Side-chain preferences of an antibody Fv against Selenoprotein M

An arginine in a loop of Selenoprotein M from Neoptera is the most distinctive residue of the site considered here, meeting both acidic and aromatic side chains of the starting antibody Fv. The site extends across a helical surface, where charged and aliphatic residues lie side by side, and onto a strand. All structures and binding effects described below are computed, and none is measured.

The target sequence is: MAFKNVIFITLLCTYVAAFTNEDIVSARIESCRGCSLNRLPEVKKFIVEDVPAYDRVEVKYISGAPPELILLGTADNELERLPLSQLNREQCNELLQSKGFPKKNKKSEF

The starting Fv is: VH: DVQLKQSGPGLVQPSQSLSITCTVSGFSLTNYAVHWVRQSPGKGLEWLGVIESDGSTNYNAAFISRLTISKDNSKSQVFFKMNSLQANDTGIYYCGRDNGFFAIGYWGQGTSVTVSS VL: DIQMTQTTSSLSASLGDRVTISCRASQDIDDDLNWYQQKPDGTVKLLIYYTSNLDSGVPSRFSGSGSGTDYSLTISNLEQEDIATYFCQQSWNYPYTFGGGTKLEIK

In silico complex, binder last:
């Protein structure tokens, strides 16, 4: 009867060990240039107009790829891959900021 | 310090091939796409194609039968080859780095190409 | 192919003037419109991408606007260094076509 509680605690420990925001060093946005991205104007505006205001965020264009946010660790390893297709522009910004990427004011860059 | 330096001017006889090397510095070809554009008196600026950071290519359909764009990431070089040149292919050929946002942010100095007829 | 039209091929203006250069697309390009400056020596520079975003280091006297099929580049307080040819380009669909250019001269 005590065995159930021990097993449950062990399973919780394995879930907690994935990573934390402190492990996230950089991010990458992957997308196609035209196809599915042109059908997602909110996500396209996020990539083109908002992403430049973030440090440590790069964009790579991959033929046929849906828009995704990839969180990267210290060895440039993929920690998480998050779809953007269902998000609006505000939600894309909120997601990126929730992962430890502050948005800079474009005016303060100059 | 982003730079794209192109091989020197080319004299090409009709039906021959044009080869241009774009040597890049200040960025990695694994992170940025490179476009090719030409400028001619008859047609102005024409987009010819792009090689993406992953090595995939897209060509202007008018050129796809005779144009090959390739690269060597370790040498920081992009290669442009166009076959079967004719007099109307005379112009200035540019390579340029994508700014990451669907525009050509940095341009090479251009390669003047003359096709004698 | 999407055709880009700059109906004004040449434009003459005075120093300090406000100049507007127009560009029209043959179809809706959803703000995927860039502006380039080509100096007389042939060097090309990006000014504006995605209709209205200034590229890094571009003077604030340059601005872009428009939507749908109709776009414009505005140069306020025209300076001698602005003598150039200005090209629009759409980046909505391949091939990424250019306008015919507008040559700006200062009288």

Numbering is sequential along each chain and follows no antibody convention. Each mutant is made from, and compared with, the best design so far, called the reference.

Heavy-chain Phe102Leu is predicted to impair binding severely. In the starting design this CDR-H3 phenylalanine lies against target Arg33, Leu37, Lys44 and Tyr61, whereas the mutant cannot be placed reliably on the target. The ring may be needed to seat the loop in its present sequence, but there are no new contacts against which to check that inference. The starting design remains the reference.

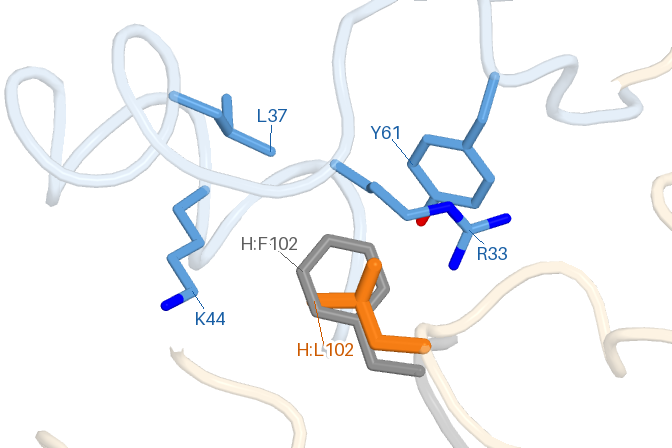
Heavy-chain Phe102Leu is shown with the old side chain in gray, the new one in orange, and target Arg33, Leu37, Lys44 and Tyr61 in blue. Each close-up shows one of several predicted models, with close polar atoms joined by dashes; the text follows the consensus of the predictions, so the two can differ.

For the light-chain Tyr50Asn mutant, computed binding to the target deteriorates sharply. The CDR-L2 tyrosine covers Lys45, Val48 and Glu49 on the target helix, and with asparagine no dependable arrangement of the complex emerges. A short polar amide presumably cannot replace the broad ring surface, and tyrosine stays.

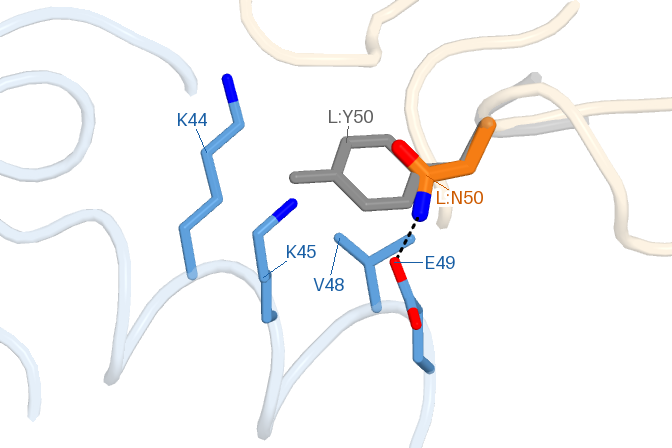
Light-chain Tyr50Asn is shown beside target Lys44, Lys45, Val48 and Glu49.

For light-chain Ser56Ala, predicted binding is steady. Neither residue at this CDR-L2 position keeps a consistent contact with the target, which may explain why the hydroxyl is dispensable. The edit is not carried forward.

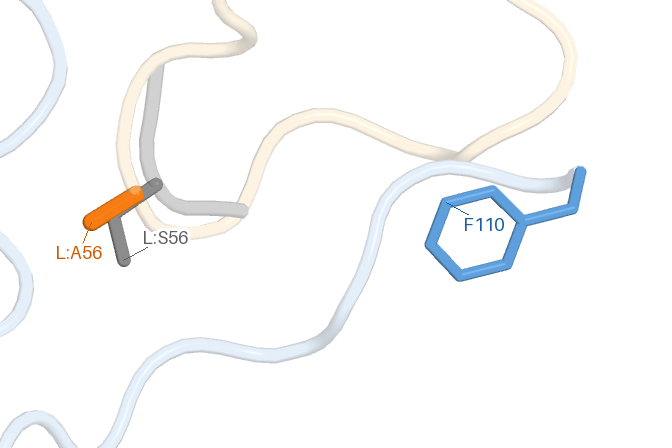
Light-chain Ser56Ala is shown with target Phe110.

Relative to the reference, light-chain Tyr50Gly makes the modelled interaction much weaker. Glycine removes the side chain that rests on target Lys45, Val48 and Glu49, and the placement of the Fv is again uncertain. Together with the asparagine mutant, this suggests that losing the ring matters more than the nature of its replacement. The reference is unchanged.

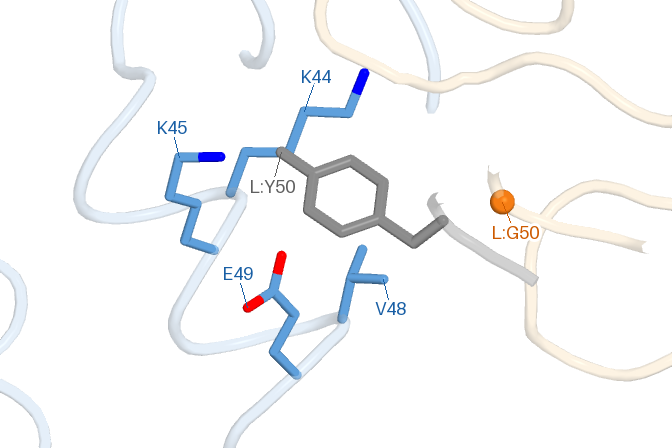
Light-chain Tyr50Gly is shown beside target Lys44, Lys45, Val48 and Glu49.

Light-chain Trp92Ser is expected to impair binding greatly. The CDR-L3 tryptophan both leans on target Asn38 and forms a backbone hydrogen bond to it, while serine keeps only the hydrogen bond. Heavy-chain Phe102 also exchanges its contact with target Lys44 for one with Val48. Since the hydrogen bond survives, the bulk of the indole appears to be what counts, and tryptophan is retained.

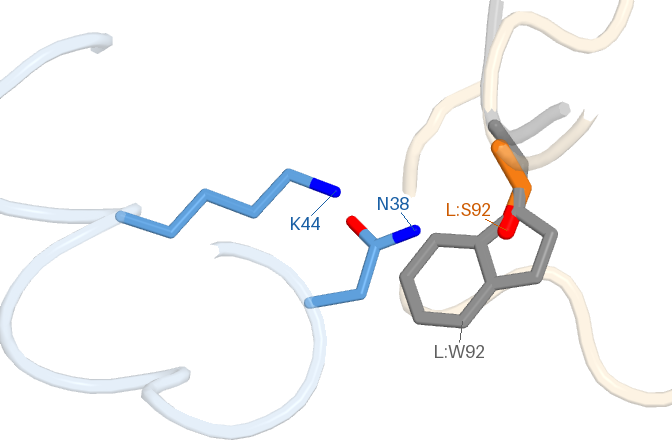
Light-chain Trp92Ser is shown with target Asn38 and Lys44.

For the heavy-chain Gly100Lys mutant, predicted binding improves. Glycine at this CDR-H3 position offers only a backbone hydrogen bond to target Tyr61. Lysine preserves it, lies along target Val59 and hydrogen-bonds to that residue's backbone. Elsewhere, heavy-chain Phe102 gains contact with target Val48, and heavy-chain Thr30 loses its backbone hydrogen bond to target Lys60. The new hold on the strand plausibly outweighs that loss, and this mutant becomes the reference.

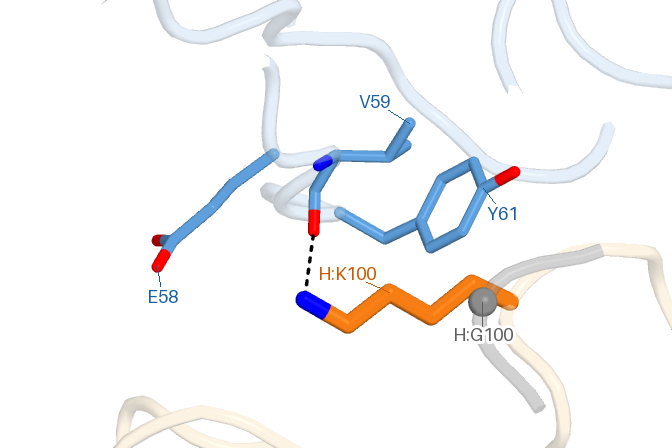
Heavy-chain Gly100Lys is shown with target Glu58, Val59 and Tyr61.

With light-chain Asp31Glu, computed binding stays about level. The CDR-L1 aspartate forms a salt bridge with target Lys45, which the longer glutamate only grazes. That ion pair therefore seems to contribute little, and the edit is left aside.

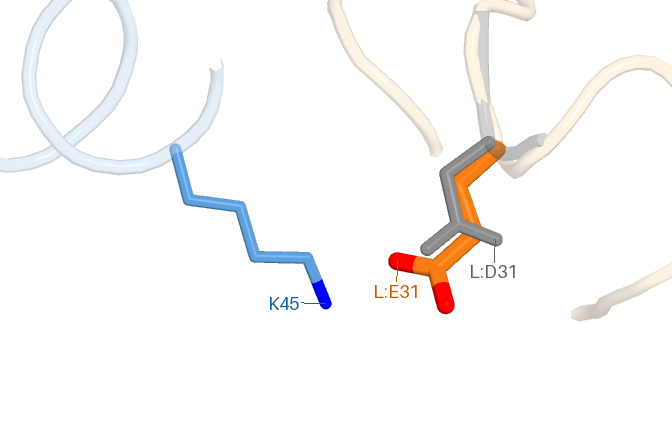
Light-chain Asp31Glu is shown with target Lys45.

Relative to the reference, heavy-chain Lys100Asn makes the predicted interaction neither stronger nor weaker. Asparagine keeps the hydrogen bonds to the target Val59 backbone and to Tyr61, but rests against Tyr61 instead of Val59. The shared bond to the strand backbone, more than positive charge, may thus be what sets both residues above glycine. Lysine stays in the reference.

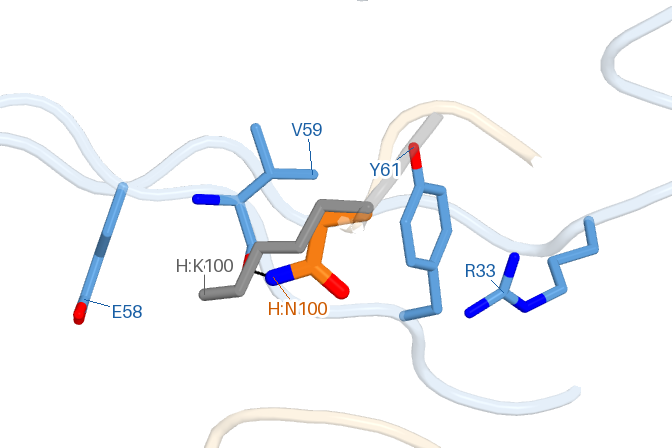
Heavy-chain Lys100Asn is shown with target Arg33, Glu58, Val59 and Tyr61.

Heavy-chain Phe101Met is predicted to improve binding. The CDR-H3 phenylalanine meets a hydrophobic patch formed by target Ile47, Val48 and Pro52, and methionine keeps only Val48 and Pro52. A flexible side chain may fit this patch more comfortably than a rigid ring, although the contacts alone do not explain the gain. The edit joins heavy-chain Lys100 in the reference.

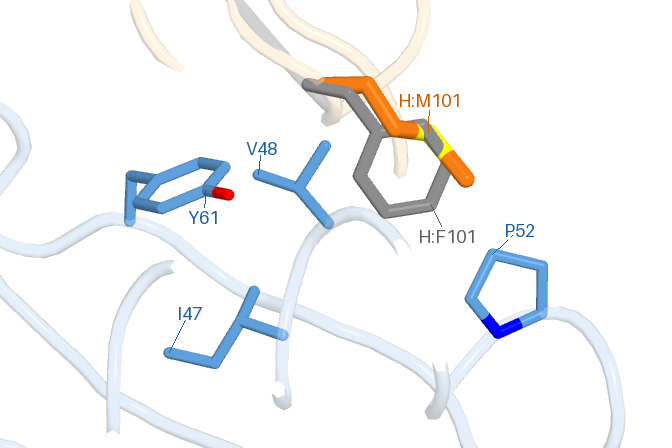
Heavy-chain Phe101Met is shown with target Ile47, Val48, Pro52 and Tyr61.

For heavy-chain Phe102Leu, now made in this updated reference, modelled binding improves. Leucine retains the ring's contacts with target Arg33, Val48 and Tyr61 and gives up Leu37 and Lys44, while heavy-chain Lys100 gains a salt bridge to target Glu58. The same edit is strongly unfavorable in the starting design, so its effect depends on heavy-chain Lys100, Met101 or both. Perhaps the altered loop can settle around a smaller side chain and so reach the glutamate. This mutant becomes the reference.

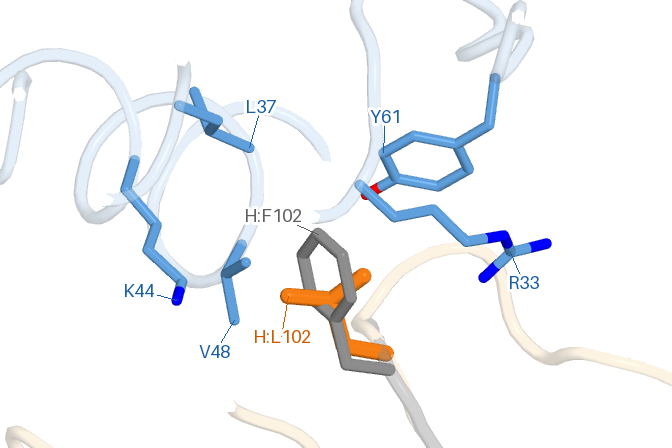
Heavy-chain Phe102Leu is shown with target Arg33, Leu37, Lys44, Val48 and Tyr61.

For light-chain Asp30Trp, expected binding is essentially unchanged. The CDR-L1 aspartate merely brushes target Pro41, and tryptophan finds no lasting contact despite its size. The position appears peripheral, and the edit is not kept.

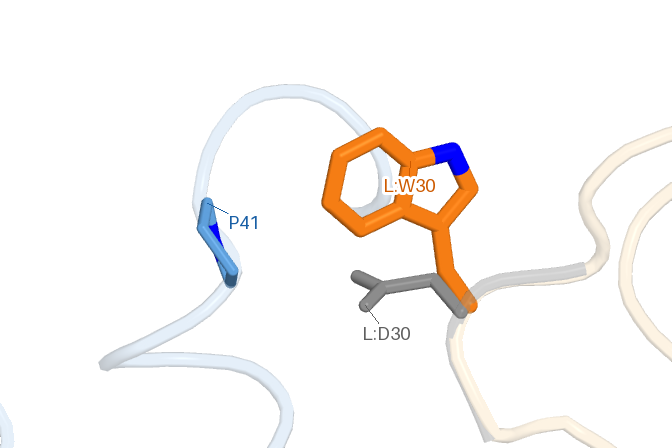
Light-chain Asp30Trp is shown with target Pro41.

Compared with the reference, light-chain Tyr96Ile makes the modelled interaction far weaker. The CDR-L3 tyrosine has only a glancing contact with target Arg33, and isoleucine has no stable one. The Fv nevertheless shifts on the target: heavy-chain Lys100 loses its salt bridge to target Glu58, and heavy-chain Leu102 parts from target Val48 and Tyr61. The tyrosine may therefore act indirectly, by supporting CDR-H3, and it is retained.

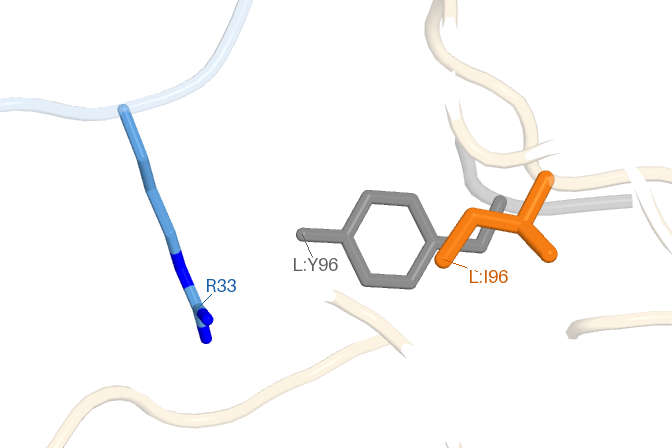
Light-chain Tyr96Ile is shown with target Arg33.

Light-chain Asn53Glu is expected to impair binding. The CDR-L2 asparagine sits against target Glu49 and hydrogen-bonds to it, whereas glutamate brings a negative charge close to that carboxylate. Trading a hydrogen-bond donor for a repulsive neighbor is the likely cause, and the reference stands.

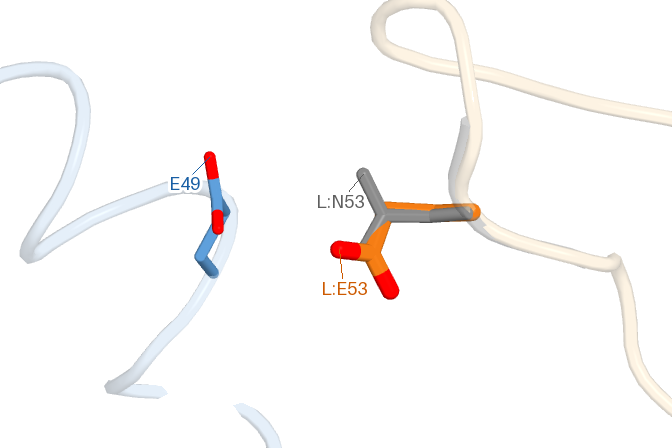
Light-chain Asn53Glu is shown with target Glu49.

For the heavy-chain Leu102Val mutant, computed binding deteriorates markedly. Leucine reaches target Arg33, Val48 and Tyr61, but valine only skims Val48. Although also hydrophobic, the beta-branched side chain seems too short to span this space, and leucine stays.

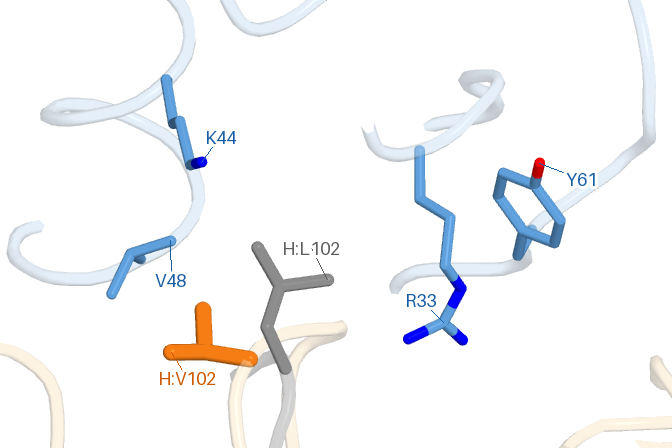
Heavy-chain Leu102Val is shown with target Arg33, Lys44, Val48 and Tyr61.

For heavy-chain Leu102Asp, predicted binding is much lower. Aspartate forms a salt bridge with target Arg33 but gives up leucine's packing against Arg33, Val48 and Tyr61. The arginine already pairs with heavy-chain Glu52 and Asp98 in the reference, so a further carboxylate may add too little to repay its desolvation and the lost nonpolar contact. The edit is not adopted.

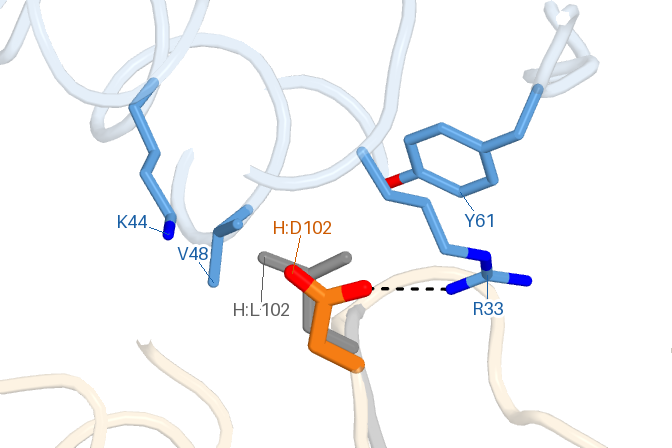
Heavy-chain Leu102Asp is shown with target Arg33, Lys44, Val48 and Tyr61.

The best design overall combines heavy-chain Gly100Lys, Phe101Met and Phe102Leu with the original light chain. It is predicted to bind far better than the starting Fv, and its interface is modelled with confidence.

Its sequence is: VH: DVQLKQSGPGLVQPSQSLSITCTVSGFSLTNYAVHWVRQSPGKGLEWLGVIESDGSTNYNAAFISRLTISKDNSKSQVFFKMNSLQANDTGIYYCGRDNKMLAIGYWGQGTSVTVSS VL: DIQMTQTTSSLSASLGDRVTISCRASQDIDDDLNWYQQKPDGTVKLLIYYTSNLDSGVPSRFSGSGSGTDYSLTISNLEQEDIATYFCQQSWNYPYTFGGGTKLEIK

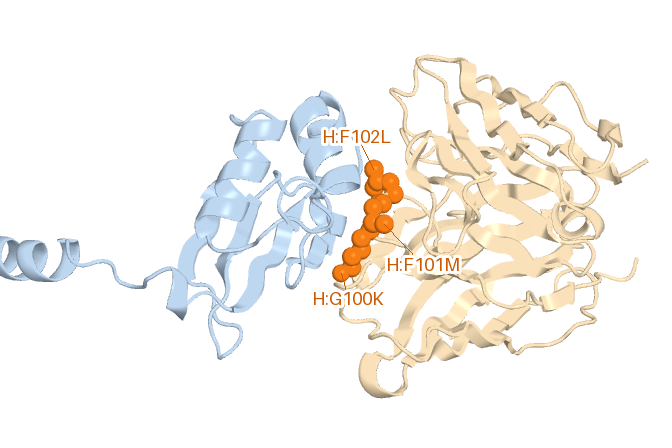
The whole final complex is shown with the target in pale blue, the Fv in pale orange, and the side chains that differ from the start as orange spheres.

Against this target, the predictions favor a CDR-H3 that links the strand to the hydrophobic part of the helix. Heavy-chain position 100 suits a side chain that can hydrogen-bond to the target Val59 backbone, with lysine also reaching Glu58 in the final design. Heavy-chain position 101 prefers methionine to phenylalanine over target Val48 and Pro52. Heavy-chain position 102 calls for a hydrophobic residue long enough to reach target Arg33 and Tyr61, with leucine favored only once the neighboring edits are present. Heavy-chain Glu52 and Asp98 pair with target Arg33, light-chain Asp32 pairs with target Lys44, and light-chain Tyr49 rests on target Val48, although no mutant tests these residues.

In the light chain, the predictions favor keeping the aromatic Tyr50, Trp92 and Tyr96, together with a neutral hydrogen-bond donor at position 53 opposite target Glu49. Light-chain positions 30, 31 and 56 appear indifferent to the edits tried. The predictions argue against smaller replacements for those aromatic residues, a negative charge beside target Glu49, and a short or acidic side chain at heavy-chain position 102, even one that gains a salt bridge.